Nanobody substitutions against a PemK/MazF family toxin

The target, a type II toxin-antitoxin PemK/MazF family toxin from Actinomycetes, or possibly one domain of it: MIGGLHRGSVWVADFEPPIGRRPVVVLTRDAAIPVLTNVTVALITRSAVGSPAEVPLGAAEGLRQDCVANCDNIHTVAVRQLVSRVGELGPERLQRLAGAIRIALDV

The starting nanobody (VHH): QVQLQESGGGLVQAGGSLRLSCAASGTISSFSPMGWYRQAPGKEREFVAAISWKGLTDYADSVKGRFTISRDNAKNTVYLQMNSLKPEDTAVYYCAVLQEPEGDFQWHQYWGQGTQVTVSS

Co-folded model of the target and the binder:
Amino acid sequence: MIGGLHRGSVWVADFEPPIGRRPVVVLTRDAAIPVLTNVTVALITRSAVGSPAEVPLGAAEGLRQDCVANCDNIHTVAVRQLVSRVGELGPERLQRLAGAIRIALDV
Amino acid sequence: QVQLQESGGGLVQAGGSLRLSCAASGTISSFSPMGWYRQAPGKEREFVAAISWKGLTDYADSVKGRFTISRDNAKNTVYLQMNSLKPEDTAVYYCAVLQEPEGDFQWHQYWGQGTQVTVSS
Repeated sequence: MIGGLHRGSVWVADFEPPIGRRPVVVLTRDAAIPVLTNVTVALITRSAVGSPAEVPLGAAEGLRQDCVANCDNIHTVAVRQLVSRVGELGPERLQRLAGAIRIALDV
Repeated sequence: QVQLQESGGGLVQAGGSLRLSCAASGTISSFSPMGWYRQAPGKEREFVAAISWKGLTDYADSVKGRFTISRDNAKNTVYLQMNSLKPEDTAVYYCAVLQEPEGDFQWHQYWGQGTQVTVSS
């Protein structure tokens, strides 16, 4: 399943309860992915607050309804927890993702 | 809520081809990835191929270049074209769909009953 795994790819990930199976966007840099067994992801949630650490996502990214990548909600997951790819971010959303991460982590 | 029906399995000689189909009925949401898994006797079920609603495809290394997944969203059907079949491809092949049935943002995987593929030497 590593072939479609890259920074900005959108997957359904299999978290333990109570989180369950939720969509995520991969944050790990492409160069590291082939040598890691775990990746860093941002949880995708429905928009609630309009935070600058949120990146709007929707149909262009393979998701049924408008939602956000929440860069204040970051997880490390094993690659085997990534169940299925649903989409990916284009270049403009990737730039926003980088900005949202800088805000969320104050870097 | 969703029911999956596989077809197209059977017995084929090594080097041959088969095309599997899986029709989904009941409530199918848009943006649901579909895929194929297989299980040989005494082994764990393994991933074969998946296709997103938008047509992004992923394959297991063992089948890459030989198998092709496709889907027809209007018919809620996913296909697996299997070429250059080998005896190690012998397994029960299961169709799967991953969807969010109630908008609770919890994703569930649903399985078909499976179809037998047997590849003889």

The site spanned target strands carrying Val12, Arg21 to Pro23, Ile44, Thr45, Cys67 and Val83 to Gly87, along with loops carrying Arg46 and Arg64. It mixed nonpolar surface with positive charge. Numbering runs sequentially along each chain, not by an antibody scheme. All structures and changes in binding described here were predicted, not measured. Each design was built from, and compared with, the best so far, called the incumbent.

1. Per the model, Phe31→Glu with Asp58→Thr probably lowered affinity sharply. No reliable pose emerged. In CDR1, Phe31 had rested on target Ala59, Gly62, Leu63 and Arg64. In CDR2, Asp58 had formed a salt bridge with target Arg85 and a hydrogen bond to the target's Gly4 backbone. Either the lost ring or the lost charge at 58 could have been responsible.

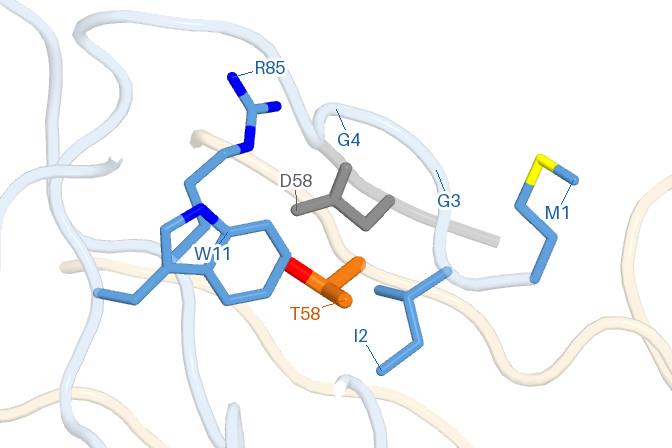
Asp58→Thr near target Gly4 and Arg85, with the old side chain gray, the new one orange and target residues blue. Each close-up shows one of several predicted models, with close polar atoms joined by dashes; only those that persist from model to model count as bonds in the text.

2. Ser52→Asn, Glu100→Gln and Trp107→Tyr together were a downgrade to predicted binding. In CDR2, Asn52 hydrogen-bonded to the backbone of target Val86, where serine had only packed. In CDR3, Tyr107 kept tryptophan's contact with target Val12 and its backbone pairing with target Arg21, but packed on target Pro23 instead of Arg21. Neutral Gln100, also in CDR3, gave up glutamate's salt bridges to target Arg46 and Arg64, a plausible but unisolated cost.

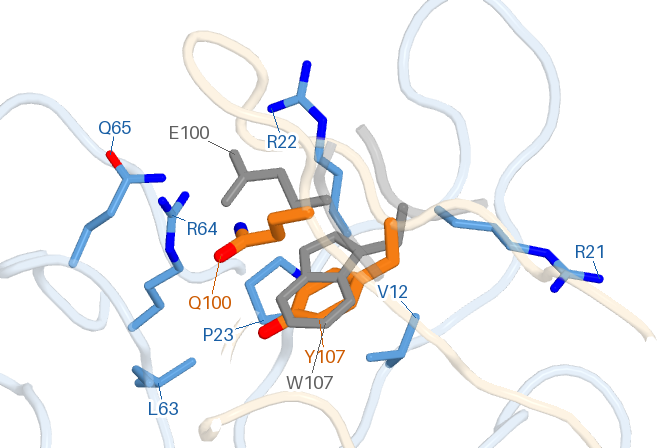
Trp107→Tyr and Glu100→Gln with target Val12, Arg21, Pro23 and Arg64.

3. The binder bearing Phe31→Leu, Glu100→Ile and Phe105→Gly fell far below the incumbent in predicted binding. The model could not place it with confidence. CDR3's Phe105 had lain against target Pro23, Ile44, Thr45, Arg46 and Cys67, and glycine had no side chain to cover that patch. The ring at 31 and the acid at 100 went too, so blame could not be divided.

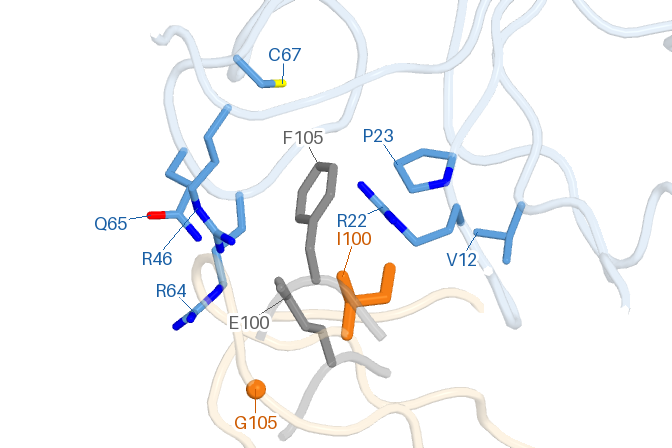
Phe105→Gly and Glu100→Ile, overlaid on the incumbent's pose, near target Pro23, Arg46, Arg64 and Cys67.

4. Glu100→Arg with Phe105→Tyr probably cut affinity steeply, according to the model. The docking was uncertain. Arginine put a positive charge where glutamate had paired with target Arg46 and Arg64, inviting repulsion. Tyrosine's added hydroxyl may also have fitted poorly into the patch that Phe105 occupied.

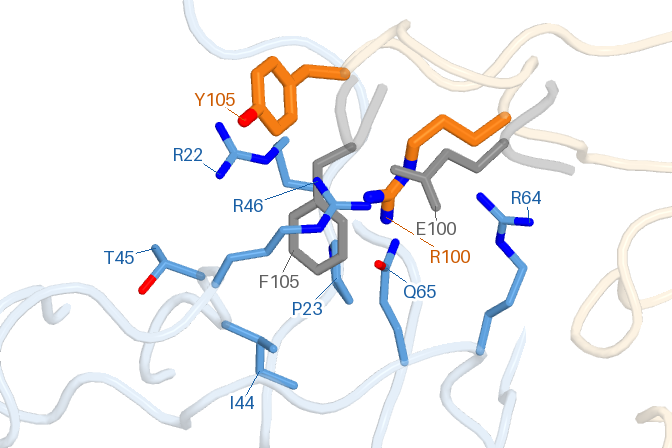
Phe105→Tyr and Glu100→Arg, overlaid on the incumbent's pose, near target Ile44, Arg46 and Arg64.

5. Ser52→Asn alone was a major downgrade to modelled binding. Serine had sat against target Val86, and its replacement yielded no dependable complex. The contacts did not explain this, since the same asparagine had found a backbone partner in design 2. Its effect seemed to depend on the rest of the binder.

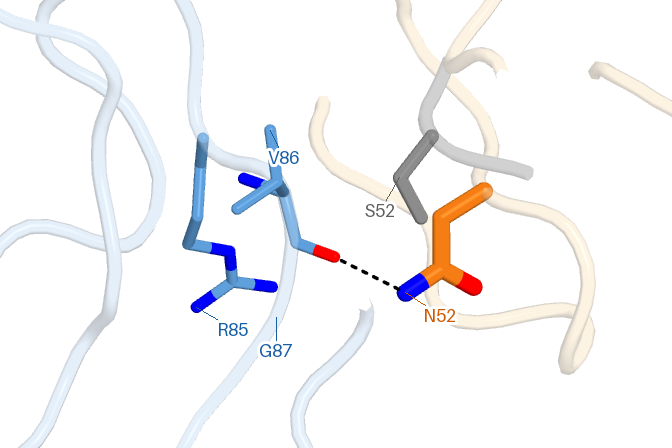
Ser52→Asn beside target Arg85, Val86 and Gly87.

6. With Phe31→Val and Gln106→Asn, the binder was predicted to underperform the incumbent by a wide margin. Its position on the target was unresolved. Valine offered less surface than the ring that had met target Leu63 and Arg64. In CDR3, Gln106 had hydrogen-bonded to the backbone of target Ile19 and Arg21, which asparagine, a carbon shorter, may have struggled to reach.

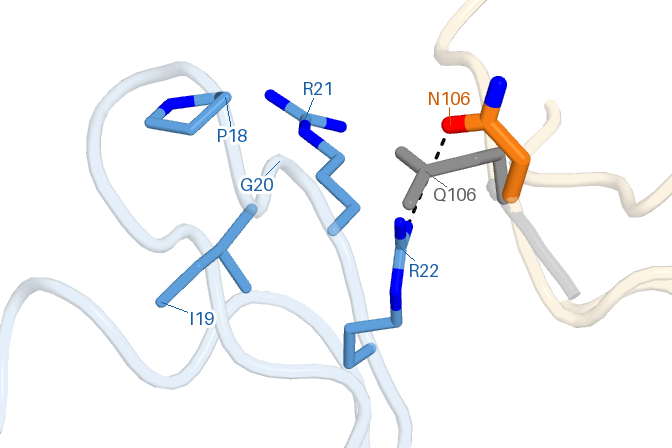
Gln106→Asn beside target Ile19, Gly20 and Arg21.

7. Per the model, Ser30→Asp, Ala50→Tyr and Ser52→Asp probably weakened affinity greatly. No convincing pose was found. Ser30 in CDR1 had only grazed target Arg64, and Ala50 in CDR2 had only grazed target Ser84. A bulky tyrosine could have crowded that strand, or a charge at 52 could have sat badly against nonpolar target Val86.

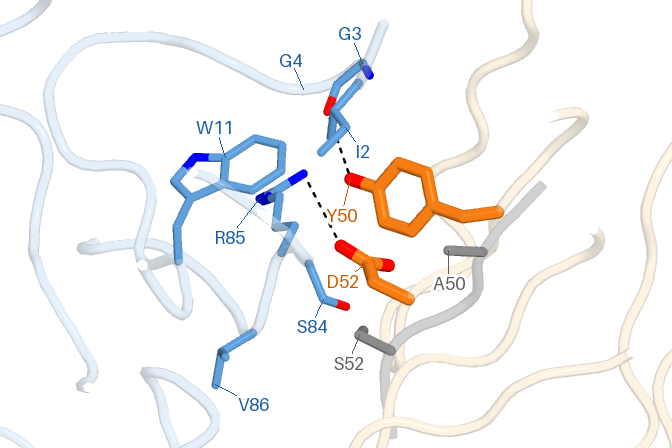
Ala50→Tyr and Ser52→Asp near target Ser84, Arg85 and Val86.

8. Pro33→Ile, Ser52→Asn and Trp107→Tyr amounted to an upgrade in predicted binding, and this design became the incumbent. In CDR1, Ile33 packed on target Val86, where proline had touched both Ser84 and Val86. Asn52 bonded to the target's Val86 backbone, and Tyr107 added target Pro23 while retaining Val12 and Arg21. Design 2 had shared the last two substitutions, so adding Ile33, keeping Glu100, or both apparently made the difference.

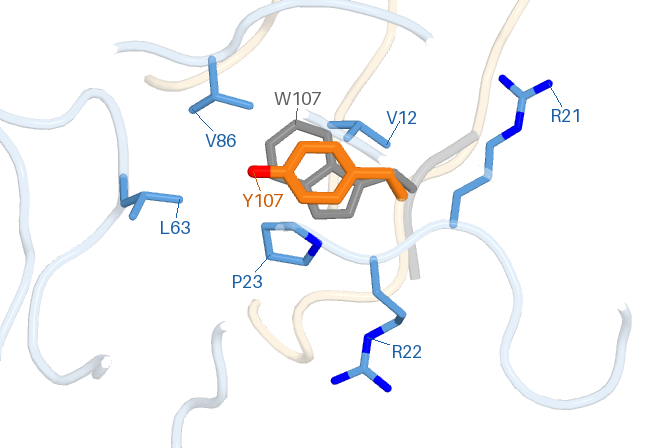
Trp107→Tyr among target Val12, Arg21 and Pro23.

9. The binder bearing Asn52→Ser, Lys54→Arg and Tyr107→Trp underperformed the incumbent in predicted binding. Ser52 lost the hydrogen bond to target Val86 and made no lasting contact, while Trp107 exchanged target Pro23 for Val86. In CDR2, Arg54 bonded to the backbone of target Ala59, which lysine had merely brushed. The result suggested that Ile33 alone did not account for the previous gain, although Arg54 clouded the comparison.

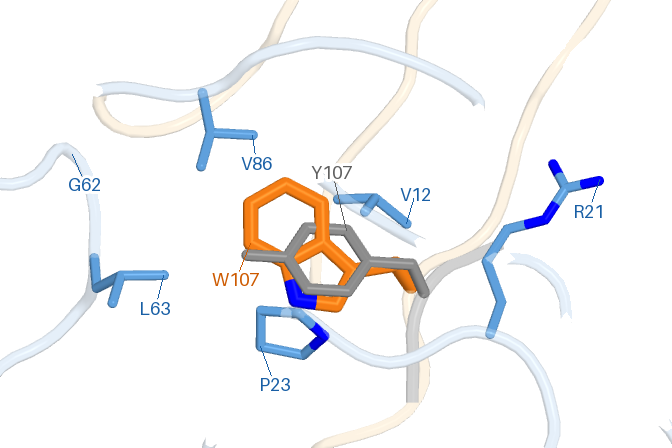
Tyr107→Trp among target Val12, Arg21, Pro23 and Val86.

10. Tyr107→Met probably lowered affinity a great deal, in the model's estimate. The complex was no longer confidently placed. Tyrosine had packed on target Val12, Arg21 and Pro23 while its backbone paired with that of Arg21. Methionine is nonpolar but flexible, so this lone substitution suggested that the surface needed a broad, rigid ring.

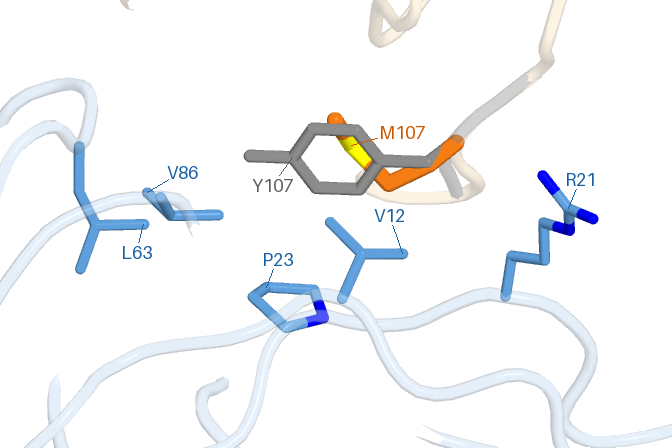
Tyr107→Met near target Val12, Arg21 and Pro23.

11. Phe105→Leu with Tyr107→Asp was a severe downgrade to computed binding. There was no trustworthy pose to inspect. Leucine offered a smaller nonpolar group to the patch around target Pro23 and Cys67. Aspartate could in principle have paired with target Arg21, but it removed the ring that had covered target Val12 and Pro23.

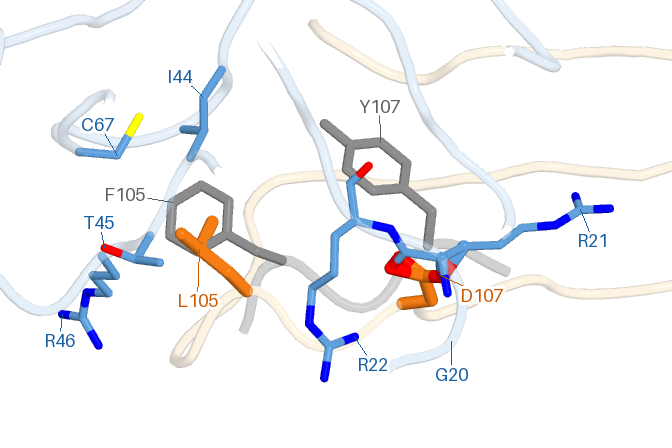
Phe105→Leu and Tyr107→Asp near target Arg21, Ile44, Arg46 and Cys67.

12. The binder bearing only Phe105→Leu outperformed the incumbent in predicted binding and replaced it. Leucine kept the packing on target Pro23, Thr45, Arg46 and Cys67 and added Ile44 and Arg64. The backbone hydrogen bond to target Arg22 passed from binder position 105 to Asp104. A branched side chain apparently fitted this patch better than a flat ring. The result also pointed to Asp107 as the liability in design 11.

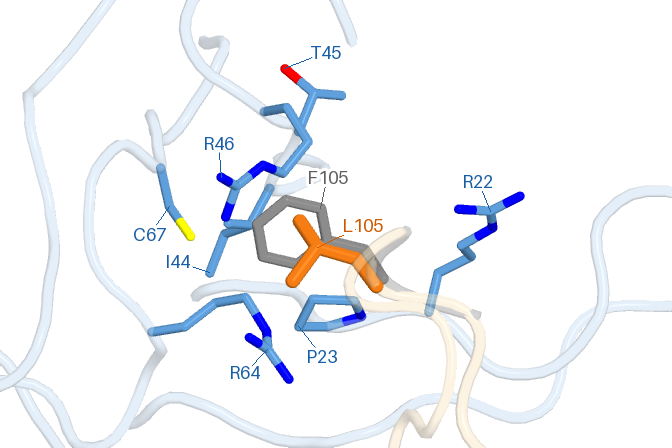
Phe105→Leu among target Pro23, Ile44, Thr45, Arg46, Arg64 and Cys67.

13. Per the model, Ser29→Met with Tyr107→Arg probably reduced affinity drastically. The binding mode was left uncertain. Ser29 in CDR1 had made only glancing contact with target Arg64. Position 107 was the likelier cause, since arginine removed the ring and brought a like charge toward target Arg21, but the two were not separated.

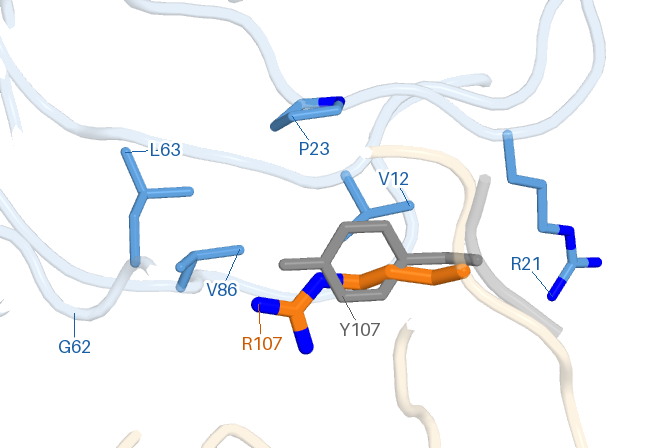
Tyr107→Arg, overlaid on the incumbent's pose, near target Val12, Arg21 and Pro23.

14. Leu105→Gln with Gln106→Phe was a large step down in predicted binding. Gln105 hydrogen-bonded to target Arg22 but abandoned leucine's packing. Phe106 lay on target Ile19, Gly20 and Arg22, without glutamine's hydrogen bonds to the target backbone. Binder Glu100 and Glu102 gained salt bridges to target Arg46 and Arg64, respectively, but these evidently did not compensate.

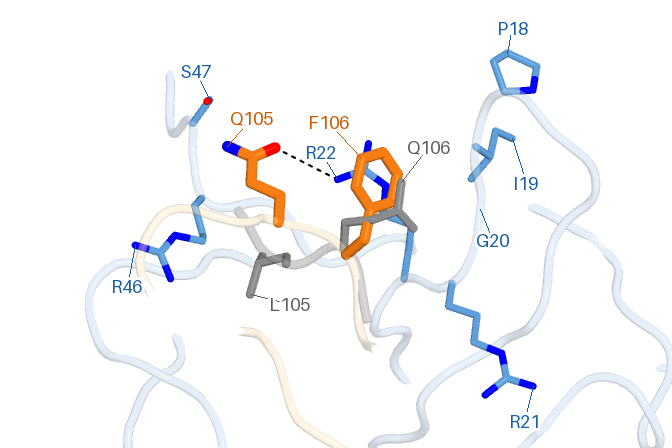
Leu105→Gln and Gln106→Phe near target Ile19, Gly20, Arg22 and Arg46.

15. The binder bearing Ile33→Val and Asp58→Gly trailed the incumbent badly in modelled binding. Val33 lost isoleucine's packing on target Val86, and Gly58 lost the salt bridge to target Arg85. The binder shifted, bringing framework Tyr37 against target Ser84 and Arg85 and breaking the bond from Asn52 to target Val86. Trimming both side chains may have loosened its hold on this strand.

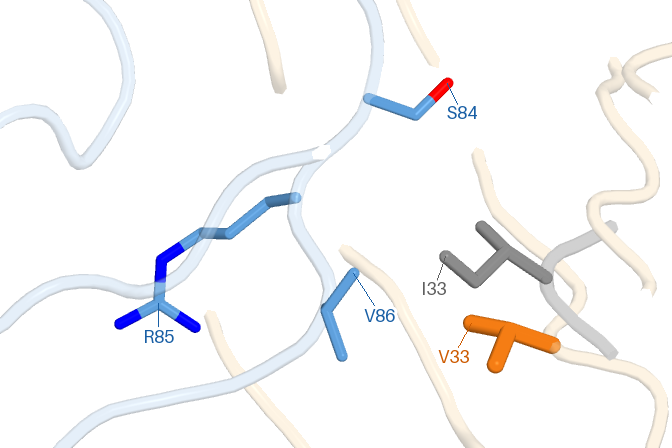
Ile33→Val beside target Ser84, Arg85 and Val86.

16. Per the model, Phe31→Tyr with Gln109→Leu probably boosted affinity, and the design became the incumbent. Tyr31 packed on target Leu63 and Arg64, as phenylalanine had. In CDR3, Leu109 gave up glutamine's hydrogen bond to target Arg21 and only skimmed target Arg21 and Val83, while Tyr107 gained a further backbone hydrogen bond to that arginine. These modest changes did not clearly explain the gain or single out either substitution.

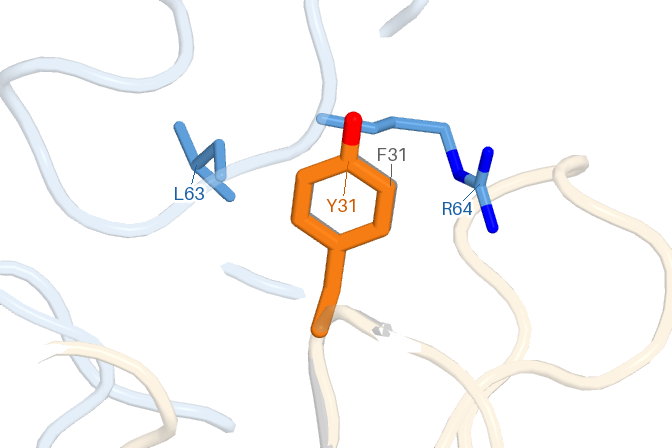
Phe31→Tyr against target Leu63 and Arg64.

Design 16 was the best overall, with a confidently modelled interface and predicted binding far better than at the start. It carried Phe31→Tyr, Pro33→Ile, Ser52→Asn, Phe105→Leu, Trp107→Tyr and Gln109→Leu.

The final sequence: QVQLQESGGGLVQAGGSLRLSCAASGTISSYSIMGWYRQAPGKEREFVAAINWKGLTDYADSVKGRFTISRDNAKNTVYLQMNSLKPEDTAVYYCAVLQEPEGDLQYHLYWGQGTQVTVSS

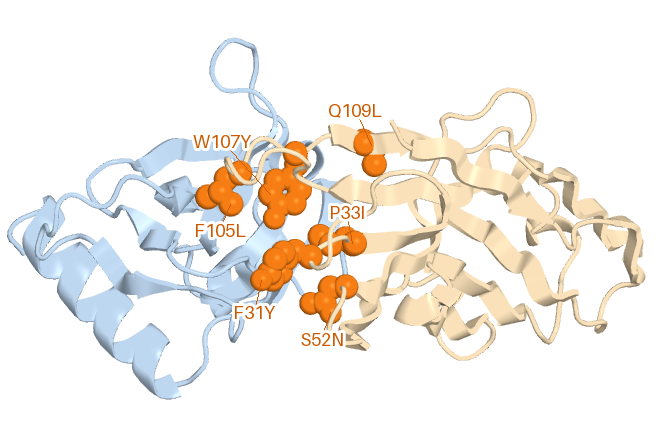
The whole final complex, with the target pale blue, the binder pale orange and side chains that differ from the start as orange spheres.

The predictions favored a binder with nonpolar anchors in CDR3, and the clearest evidence came from binder positions 105 and 107. Leucine suited 105, against target Pro23, Ile44, Thr45, Arg46 and Cys67. Position 107 called for an aromatic ring, tyrosine in the best designs, over target Val12, Arg21 and Pro23. Between them, Gln106 supplied an amide long enough to reach the target backbone.

On evidence from combined substitutions, the predictions also favored an aromatic at binder position 31 against target Leu63 and Arg64, and acids at 58 and 100 facing target Arg85 and Arg64. Binder Ile33 and Asn52 served target Val86 with packing and a backbone hydrogen bond, but Asn52 was favored only in company with Ile33 and Tyr107.

They argued against methionine or a charge at 107, glycine or a polar side chain at 105, removing either acid, shortening Gln106, and introducing Asn52 on its own. Even on this arginine-rich surface, added salt bridges did not appear to make up for lost nonpolar packing.